Target, a dinitrogenase iron-molybdenum cofactor biosynthesis protein from Paenibacillaceae (possibly one domain of it): MEFQVAVASLDGVLINQHFGKNREFLIYRIQDNGEYELAERRELAAPCQSGQHHEDALVQAAKQLQDCSFVLVARIGPGAEKILAAHGIKAFEIYDRIDRAIDRLIQYLNGIKKKQESSTS

Starting binder, a 90-residue minibinder: NESRELGARIFRRRVADDEFFEELQEFVRELDAFIEESELEEEELRREIRRRLREFSEELARRFGEGLSEEEFRALRDFIFYLLYNFFLN

The site on the target is built mostly from loops. One stretch runs from Leu10 to His18 and mixes greasy residues (Leu10, Val13, Leu14) with polar ones (Asp11, Asn16, Gln17, His18). Ala74 and Arg75 sit on a second loop, and Tyr95, Asp96 and Arg97 on a third. Lys21, Asp99 and Arg100 lie in helices.

The binder meets this site with helices 1, 2 and 4. In the starting design, helix 1 places Phe11, Arg12 and Val15 along the target's first loop. Helix 2 brings Phe21 and Val28, plus two acids: Asp18 pairs with the target's Arg97 and Asp32 with its Arg75. Helix 4 adds Phe79, Tyr82, Leu83 and Phe87.

Everything here, complexes and verdicts alike, is computed: binding was judged from predicted structures and how well their interfaces scored, not from experiments. The starting design is the first baseline, and a design that beats the baseline replaces it.

## Arg12Ala + Asp32Gly

When Arg12Ala + Asp32Gly is introduced into the baseline, binding to the target is predicted to hold steady. The baseline stays. Arg12, on helix 1, lies against the target's Val13, and the much smaller Ala12 only grazes it. On helix 2, Gly32 has no side chain to replace Asp32's salt bridge with the target's Arg75. Phe11 also loses its contact with the target's Asp11. These losses would suggest a cost, and the contacts don't show why none is predicted.

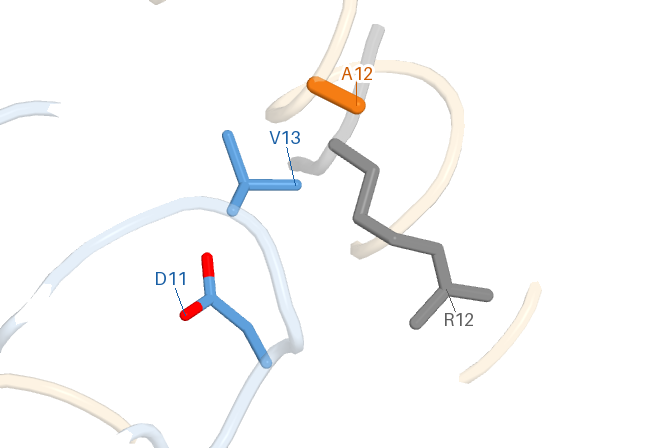
Arg12Ala beside the target's Asp11 and Val13, with the old side chain in gray, the new one in orange and the target's residues in blue. In every panel, a dashed line is a polar contact in that particular model; the text goes by what most predictions agree on, which may be fewer bonds.

## Ala16Gln + Phe87Tyr

Ala16Gln + Phe87Tyr on the binder: predicted binding up vs. the baseline. This design becomes the new baseline. On helix 4, Phe87 rests against the target's His18, Ala74 and Arg75. Tyr87 keeps the last two and adds a hydrogen bond to Arg75. On helix 1, residue 16 bonds to the target's Arg97 through its backbone, before and after the swap. The hydroxyl that Tyr adds to the ring is a plausible source of the gain, but the two swaps came together, so Gln16 may share in it.

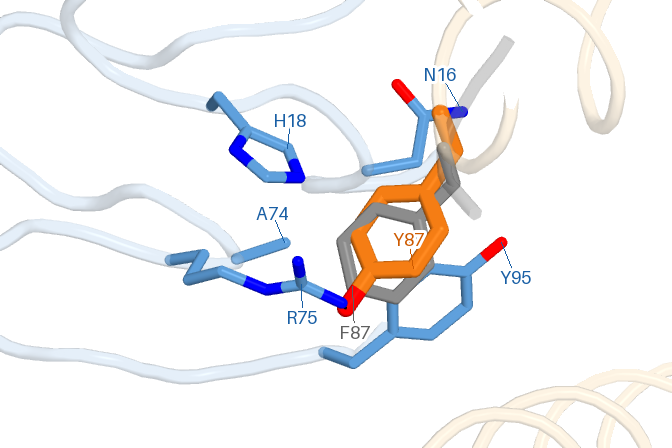
Phe87Tyr near the target's Asn16, His18, Ala74, Arg75 and Tyr95.

## Arg12Met

After Arg12Met, the binder likely binds as before. The baseline stays. Its Arg12 now makes a hydrogen bond to the backbone of the target's Asp11 as well as touching Val13. Met12 cannot make that bond, but it lies against both residues. Elsewhere, the binder's Asn86 gains a hydrogen bond to the target's Gln17, while Phe11 and Phe79 lose contact with Asp11 and Val15 loses Val13. Greasy contact may be making up for the lost polar one.

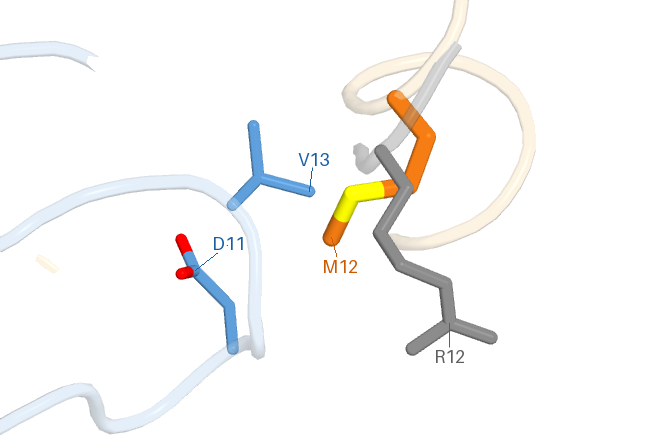
Arg12Met beside the target's Asp11 and Val13.

## Phe11Gln + Val28Ile

If we introduce Phe11Gln + Val28Ile, what we will see is looser binding, according to the prediction. The baseline stays. Phe11, on helix 1, touches the target's Asp11 and Leu14. Gln11 forms a hydrogen bond with Asp11 but gives up Leu14. On helix 2, Ile28 holds the same contact with the target's Tyr95 that Val28 had. The likelier cost is therefore at position 11, where a polar side chain is a poor partner for greasy Leu14, though the pair was not tested apart.

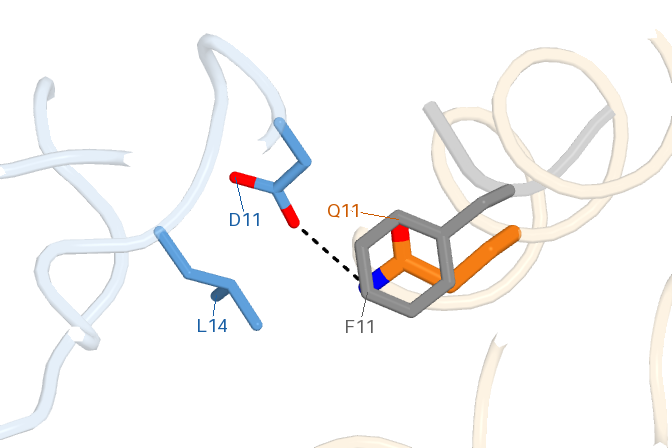
Phe11Gln beside the target's Asp11 and Leu14.

## Phe11Met + Leu24Gln

When Phe11Met + Leu24Gln is introduced into the baseline, binding to the target is predicted to decline sharply. The baseline stays. Phe11 again starts out against the target's Asp11 and Leu14, while Leu24, on helix 2, lightly touches Leu14 and Tyr95. The model does not settle on a reliable complex for this variant, so there are no new contacts to read. Met11 gives up an aromatic ring and Gln24 puts a polar group near greasy neighbors. Either could hurt, and this design cannot say which does.

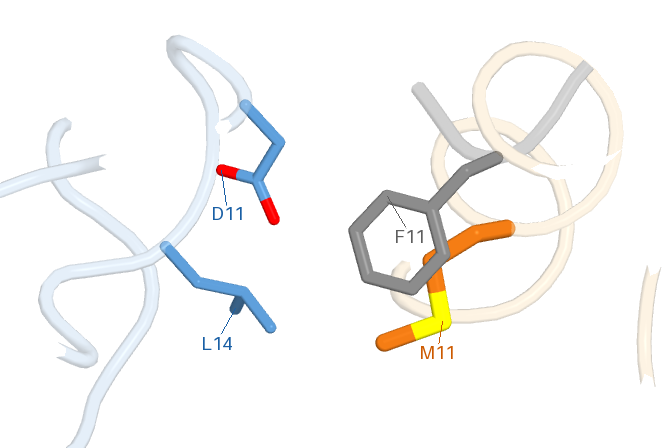
Phe11Met beside the target's Asp11 and Leu14.

## Leu83Val + Leu84Met

Leu83Val + Leu84Met on the binder: predicted binding flat vs. the baseline. The baseline stays. Both positions are on helix 4. Leu83 sits against the target's Asp11, whereas the shorter Val83 makes only light contact with Leu10, Asn16 and Gln17. Residue 84 is just within reach of the target's Tyr95 either way. The binder's Gln25 gains contact with Tyr95, and Asn90 loses its backbone hydrogen bond to Lys21. All four side chains are greasy, so the character of this patch hardly changes, which may be why the prediction doesn't either.

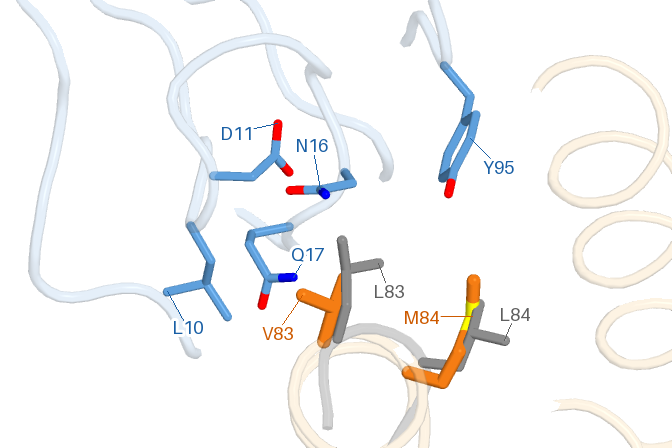
Leu83Val and Leu84Met near the target's Leu10, Asp11, Asn16, Gln17 and Tyr95.

## Gln16Ile + Tyr87Arg

After Gln16Ile + Tyr87Arg, the binder likely binds much more loosely. The baseline stays. Before the swap, Tyr87 touches the target's Ala74 and hydrogen-bonds to Arg75, and Gln16 bonds to Arg97 through its backbone. Afterwards the predicted complex is too uncertain to read. Arg87 would bring a positive charge toward the target's Arg75, also positive, and that repulsion is a reasonable suspect. Ile16 changed at the same time, so its part remains open.

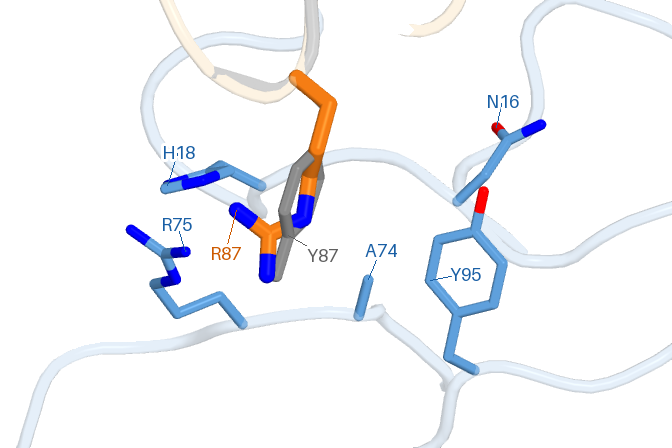
Tyr87Arg laid onto the earlier design's pose, near the target's Asn16, His18, Ala74, Arg75 and Tyr95.

## Gln16Arg

If we introduce Gln16Arg, what we will see is steady binding, as far as the model can tell. The baseline stays. Arg16 keeps the backbone hydrogen bond to the target's Arg97, and its longer side chain also reaches Val13. Since the main contact here comes from the binder's backbone, the choice of side chain may matter less than usual.

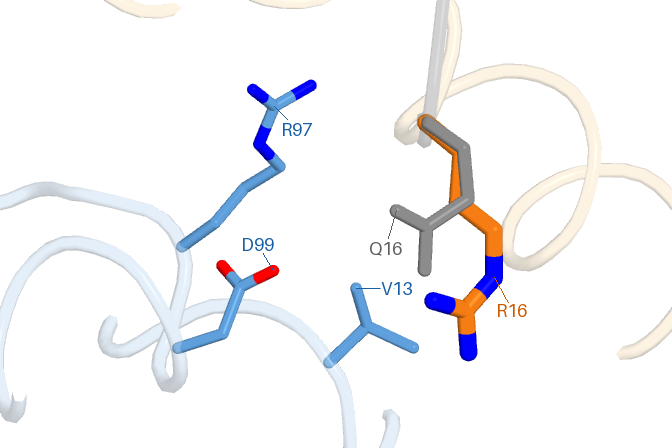
Gln16Arg near the target's Val13, Arg97 and Asp99.

## Arg12Lys + Asp18Phe

When Arg12Lys + Asp18Phe is introduced into the baseline, binding to the target is predicted to decline steeply. The baseline stays. Arg12 bonds to the backbone of the target's Asp11 and touches Val13, while Asp18, at helix 2, forms a salt bridge with Arg97. No dependable complex emerges for the variant. Lys12 at least keeps the positive charge of Arg12, but Phe18 removes the negative charge facing Arg97. That makes Phe18 the likelier problem, though not a proven one.

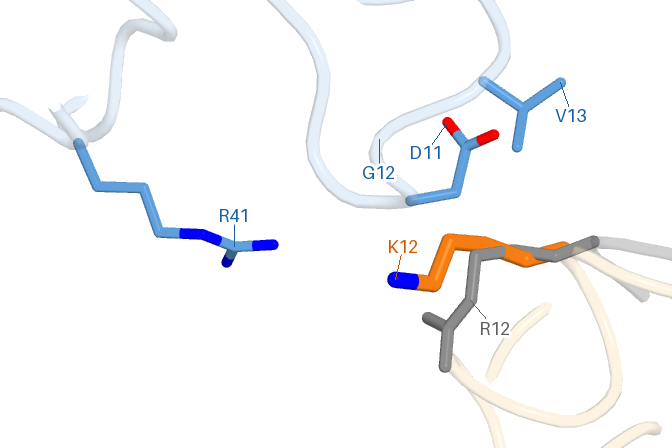
Arg12Lys near the target's Asp11, Gly12, Val13 and Arg41.

## Gln16Glu + Tyr87His

Gln16Glu + Tyr87His on the binder: predicted binding far down vs. the baseline. The baseline stays. The starting contacts are those of Tyr87 with the target's Ala74 and Arg75, and of Gln16's backbone with Arg97. Once more the model offers no complex firm enough to interpret. His87 is aromatic but smaller than Tyr and lacks its hydroxyl, which may cost it the hold on Arg75. Glu16 arrived in the same design, so the blame can't be assigned.

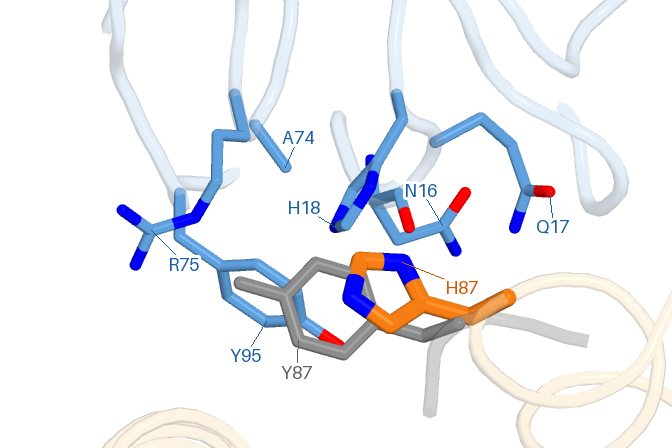
Tyr87His near the target's Asn16, Gln17, His18, Ala74, Arg75 and Tyr95.

## Phe21Leu

After Phe21Leu, the binder likely binds much tighter. This design becomes the new baseline. Phe21, on helix 2, spreads over the target's Leu14, Asp96 and Arg97. Leu21 keeps only Arg97, yet the neighboring Leu24 now makes fuller contact with Tyr95. This is a single swap, so the gain belongs to it. A smaller side chain may let helix 2 settle better against the target, even with fewer contacts of its own.

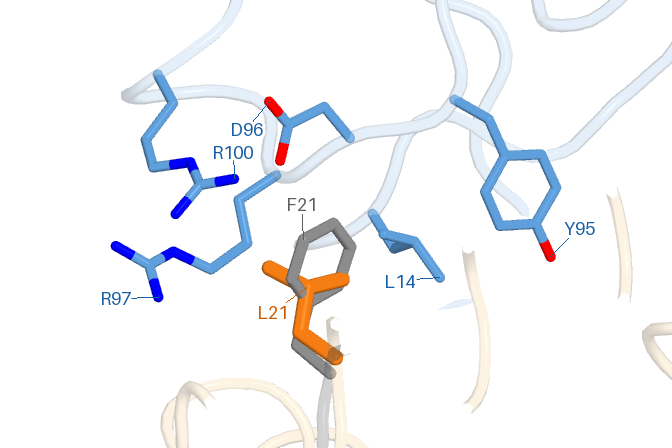
Phe21Leu near the target's Leu14, Tyr95, Asp96, Arg97 and Arg100.

## Asn1Ser + Phe79Arg

If we introduce Asn1Ser + Phe79Arg, what we will see is tighter binding, by the model's estimate. This design becomes the new baseline. Residue 1, at the chain's start, doesn't meet the target before or after. On helix 4, Phe79 lies against the target's Asp11, and Arg79 makes only slight contact there. Other contacts shift: Val15 regains a backbone hydrogen bond to Arg97, Gln16 touches Arg97 and Leu21 reaches Arg100, while Phe11 and Arg12 let go of Asp11 and Val15 leaves Val13. A polar side chain may simply suit this spot better than a greasy ring, though the swaps were not separated.

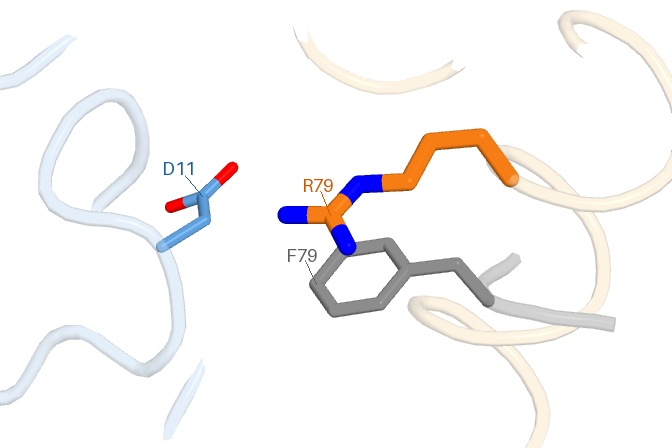
Phe79Arg beside the target's Asp11.

## Arg79His

When Arg79His is introduced into the baseline, binding to the target is predicted to hold steady. The baseline stays. Arg79 had only a faint contact with the target's Asp11, and His79 has none that lasts. With so little to lose, an even result is unsurprising.

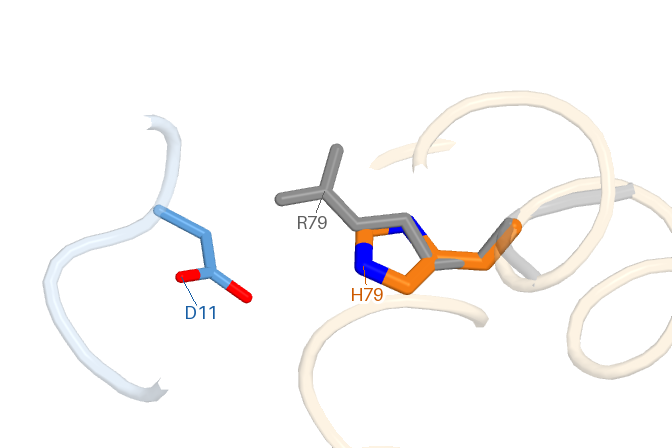
Arg79His beside the target's Asp11.

## Gln16Glu + Leu24Met

Gln16Glu + Leu24Met on the binder: predicted binding flat vs. the baseline. The baseline stays. Gln16 now rests against the target's Arg97, and Glu16 meets it only lightly, with no salt bridge despite the opposite charges. Leu24 sits against Tyr95, while Met24 loosely touches both Tyr95 and Leu14. Both contacts thin out, and the model doesn't show what offsets that. Glu16 is evidently tolerated in this setting.

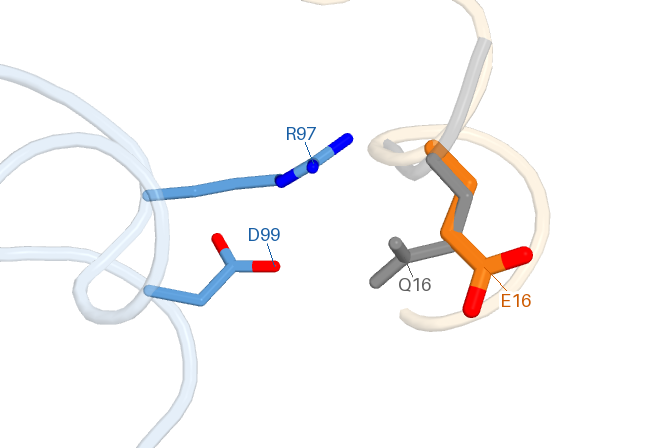
Gln16Glu near the target's Arg97 and Asp99.

## Gln25Trp

After Gln25Trp, the binder likely binds far more loosely. The baseline stays. Gln25, on helix 2, makes two hydrogen bonds, one to the backbone of the target's Tyr95 and one to Asp96. Trp25 replaces both with contact against Tyr95. Leu21 moves off Arg97 and Arg100 and onto Leu14 and Asp96, and Asn86 loses its bond to Gln17. The likely reason is that a bulky, mostly greasy side chain can't stand in for Gln's polar contacts.

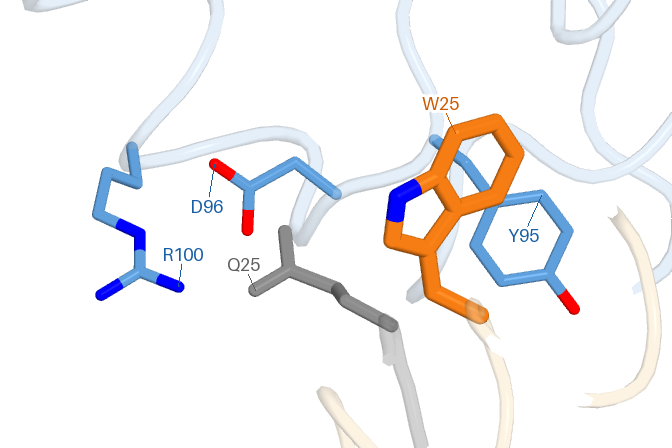
Gln25Trp near the target's Tyr95, Asp96 and Arg100.

## Arg79Gln

If we introduce Arg79Gln, what we will see is steady binding, on the model's reading. The baseline stays. Gln79 loses the slight touch that Arg79 had on the target's Asp11. Gln carries no charge, so a positive charge at this position is probably not essential.

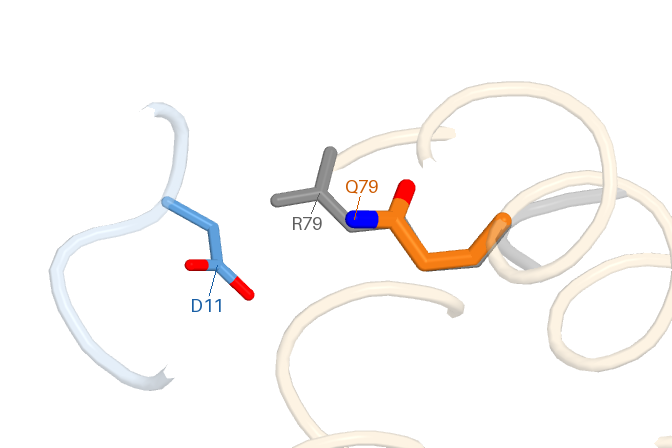
Arg79Gln beside the target's Asp11.

## Leu24Ile

When Leu24Ile is introduced into the baseline, binding to the target is predicted to hold steady. The baseline stays. On helix 2, Ile24 keeps Leu24's contact with the target's Tyr95. The two side chains are alike in size and greasiness, which fits the result.

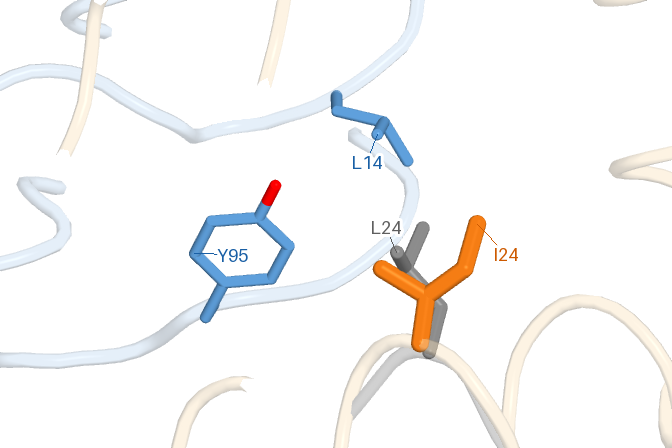
Leu24Ile near the target's Leu14 and Tyr95.

## Leu21Phe + Leu84Pro

Leu21Phe + Leu84Pro on the binder: predicted binding far down vs. the baseline. The baseline stays. Leu21 rests on the target's Arg97 and Arg100, and Leu84 lightly touches Tyr95. The variant yields no trustworthy complex. Phe21 restores the bulkier ring of the starting design, while Pro84 falls within helix 4, and proline tends to disrupt helices. Either could be at fault.

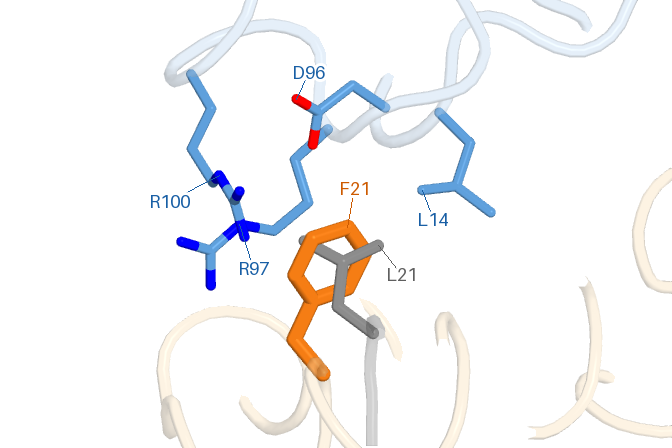
Leu21Phe near the target's Leu14, Asp96, Arg97 and Arg100.

## Gln25Lys + Asp32Asn

After Gln25Lys + Asp32Asn, the binder likely binds as before. The baseline stays. Lys25 trades Gln25's hydrogen bonds for a salt bridge with the target's Asp96 and contact with Tyr95, but its positive charge also lies near Arg100 and Arg104. Asn32 keeps a hydrogen bond to Arg75 in place of Asp32's salt bridge. Elsewhere the binder's Glu22 gains a salt bridge with Arg100. Gains and costs may roughly cancel.

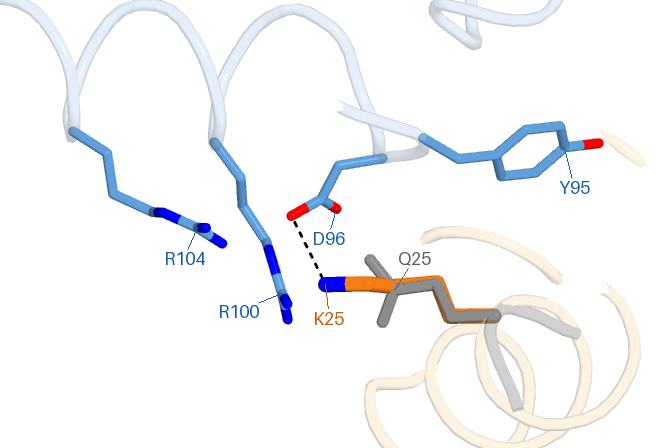
Gln25Lys near the target's Tyr95, Asp96, Arg100 and Arg104.

## The final design

The best design carries five changes from the start: Asn1Ser, Ala16Gln, Phe21Leu, Phe79Arg and Phe87Tyr. It is predicted to bind far better than the starting design, with a confidently modelled interface.

Final binder: SESRELGARIFRRRVQDDEFLEELQEFVRELDAFIEESELEEEELRREIRRRLREFSEELARRFGEGLSEEEFRALRDRIFYLLYNYFLN

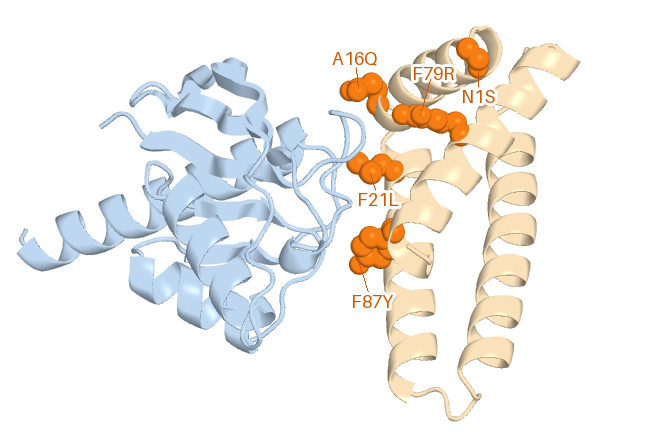
The whole final complex, with the target in pale blue, the binder in pale orange and the side chains that differ from the start as orange spheres.

## What this target wants from a binder

The predictions favor a helix 2 with modest greasy side chains and well-placed polar ones. Position 21 has the clearest lesson: Leu is strongly preferred to Phe beside the target's Arg97 and Arg100. Position 24 accepts Leu or Ile against Tyr95, and probably Met; Gln appeared only in a failing pair. Position 25 favors a polar side chain that can engage Asp96, such as Gln or probably Lys, and Trp is best avoided. An acid at 18 pairs with the target's arginines, and losing it is a suspected, unproven cost.

On helix 4, Tyr is the favored choice at 87, against Ala74 and Arg75. Arg and His there appeared only in designs that fell sharply, always with a change at 16. Position 79 does equally well with Arg, His or Gln, and Phe looks weaker.

On helix 1, Phe11 is worth keeping for its contact with Leu14, since both designs that replaced it lost ground, though each carried a second swap. Positions 12 and 16 look more forgiving: Met12 and Arg16 each held steady alone. Asp32's salt bridge with Arg75 looks helpful but not essential, as both designs without it held even.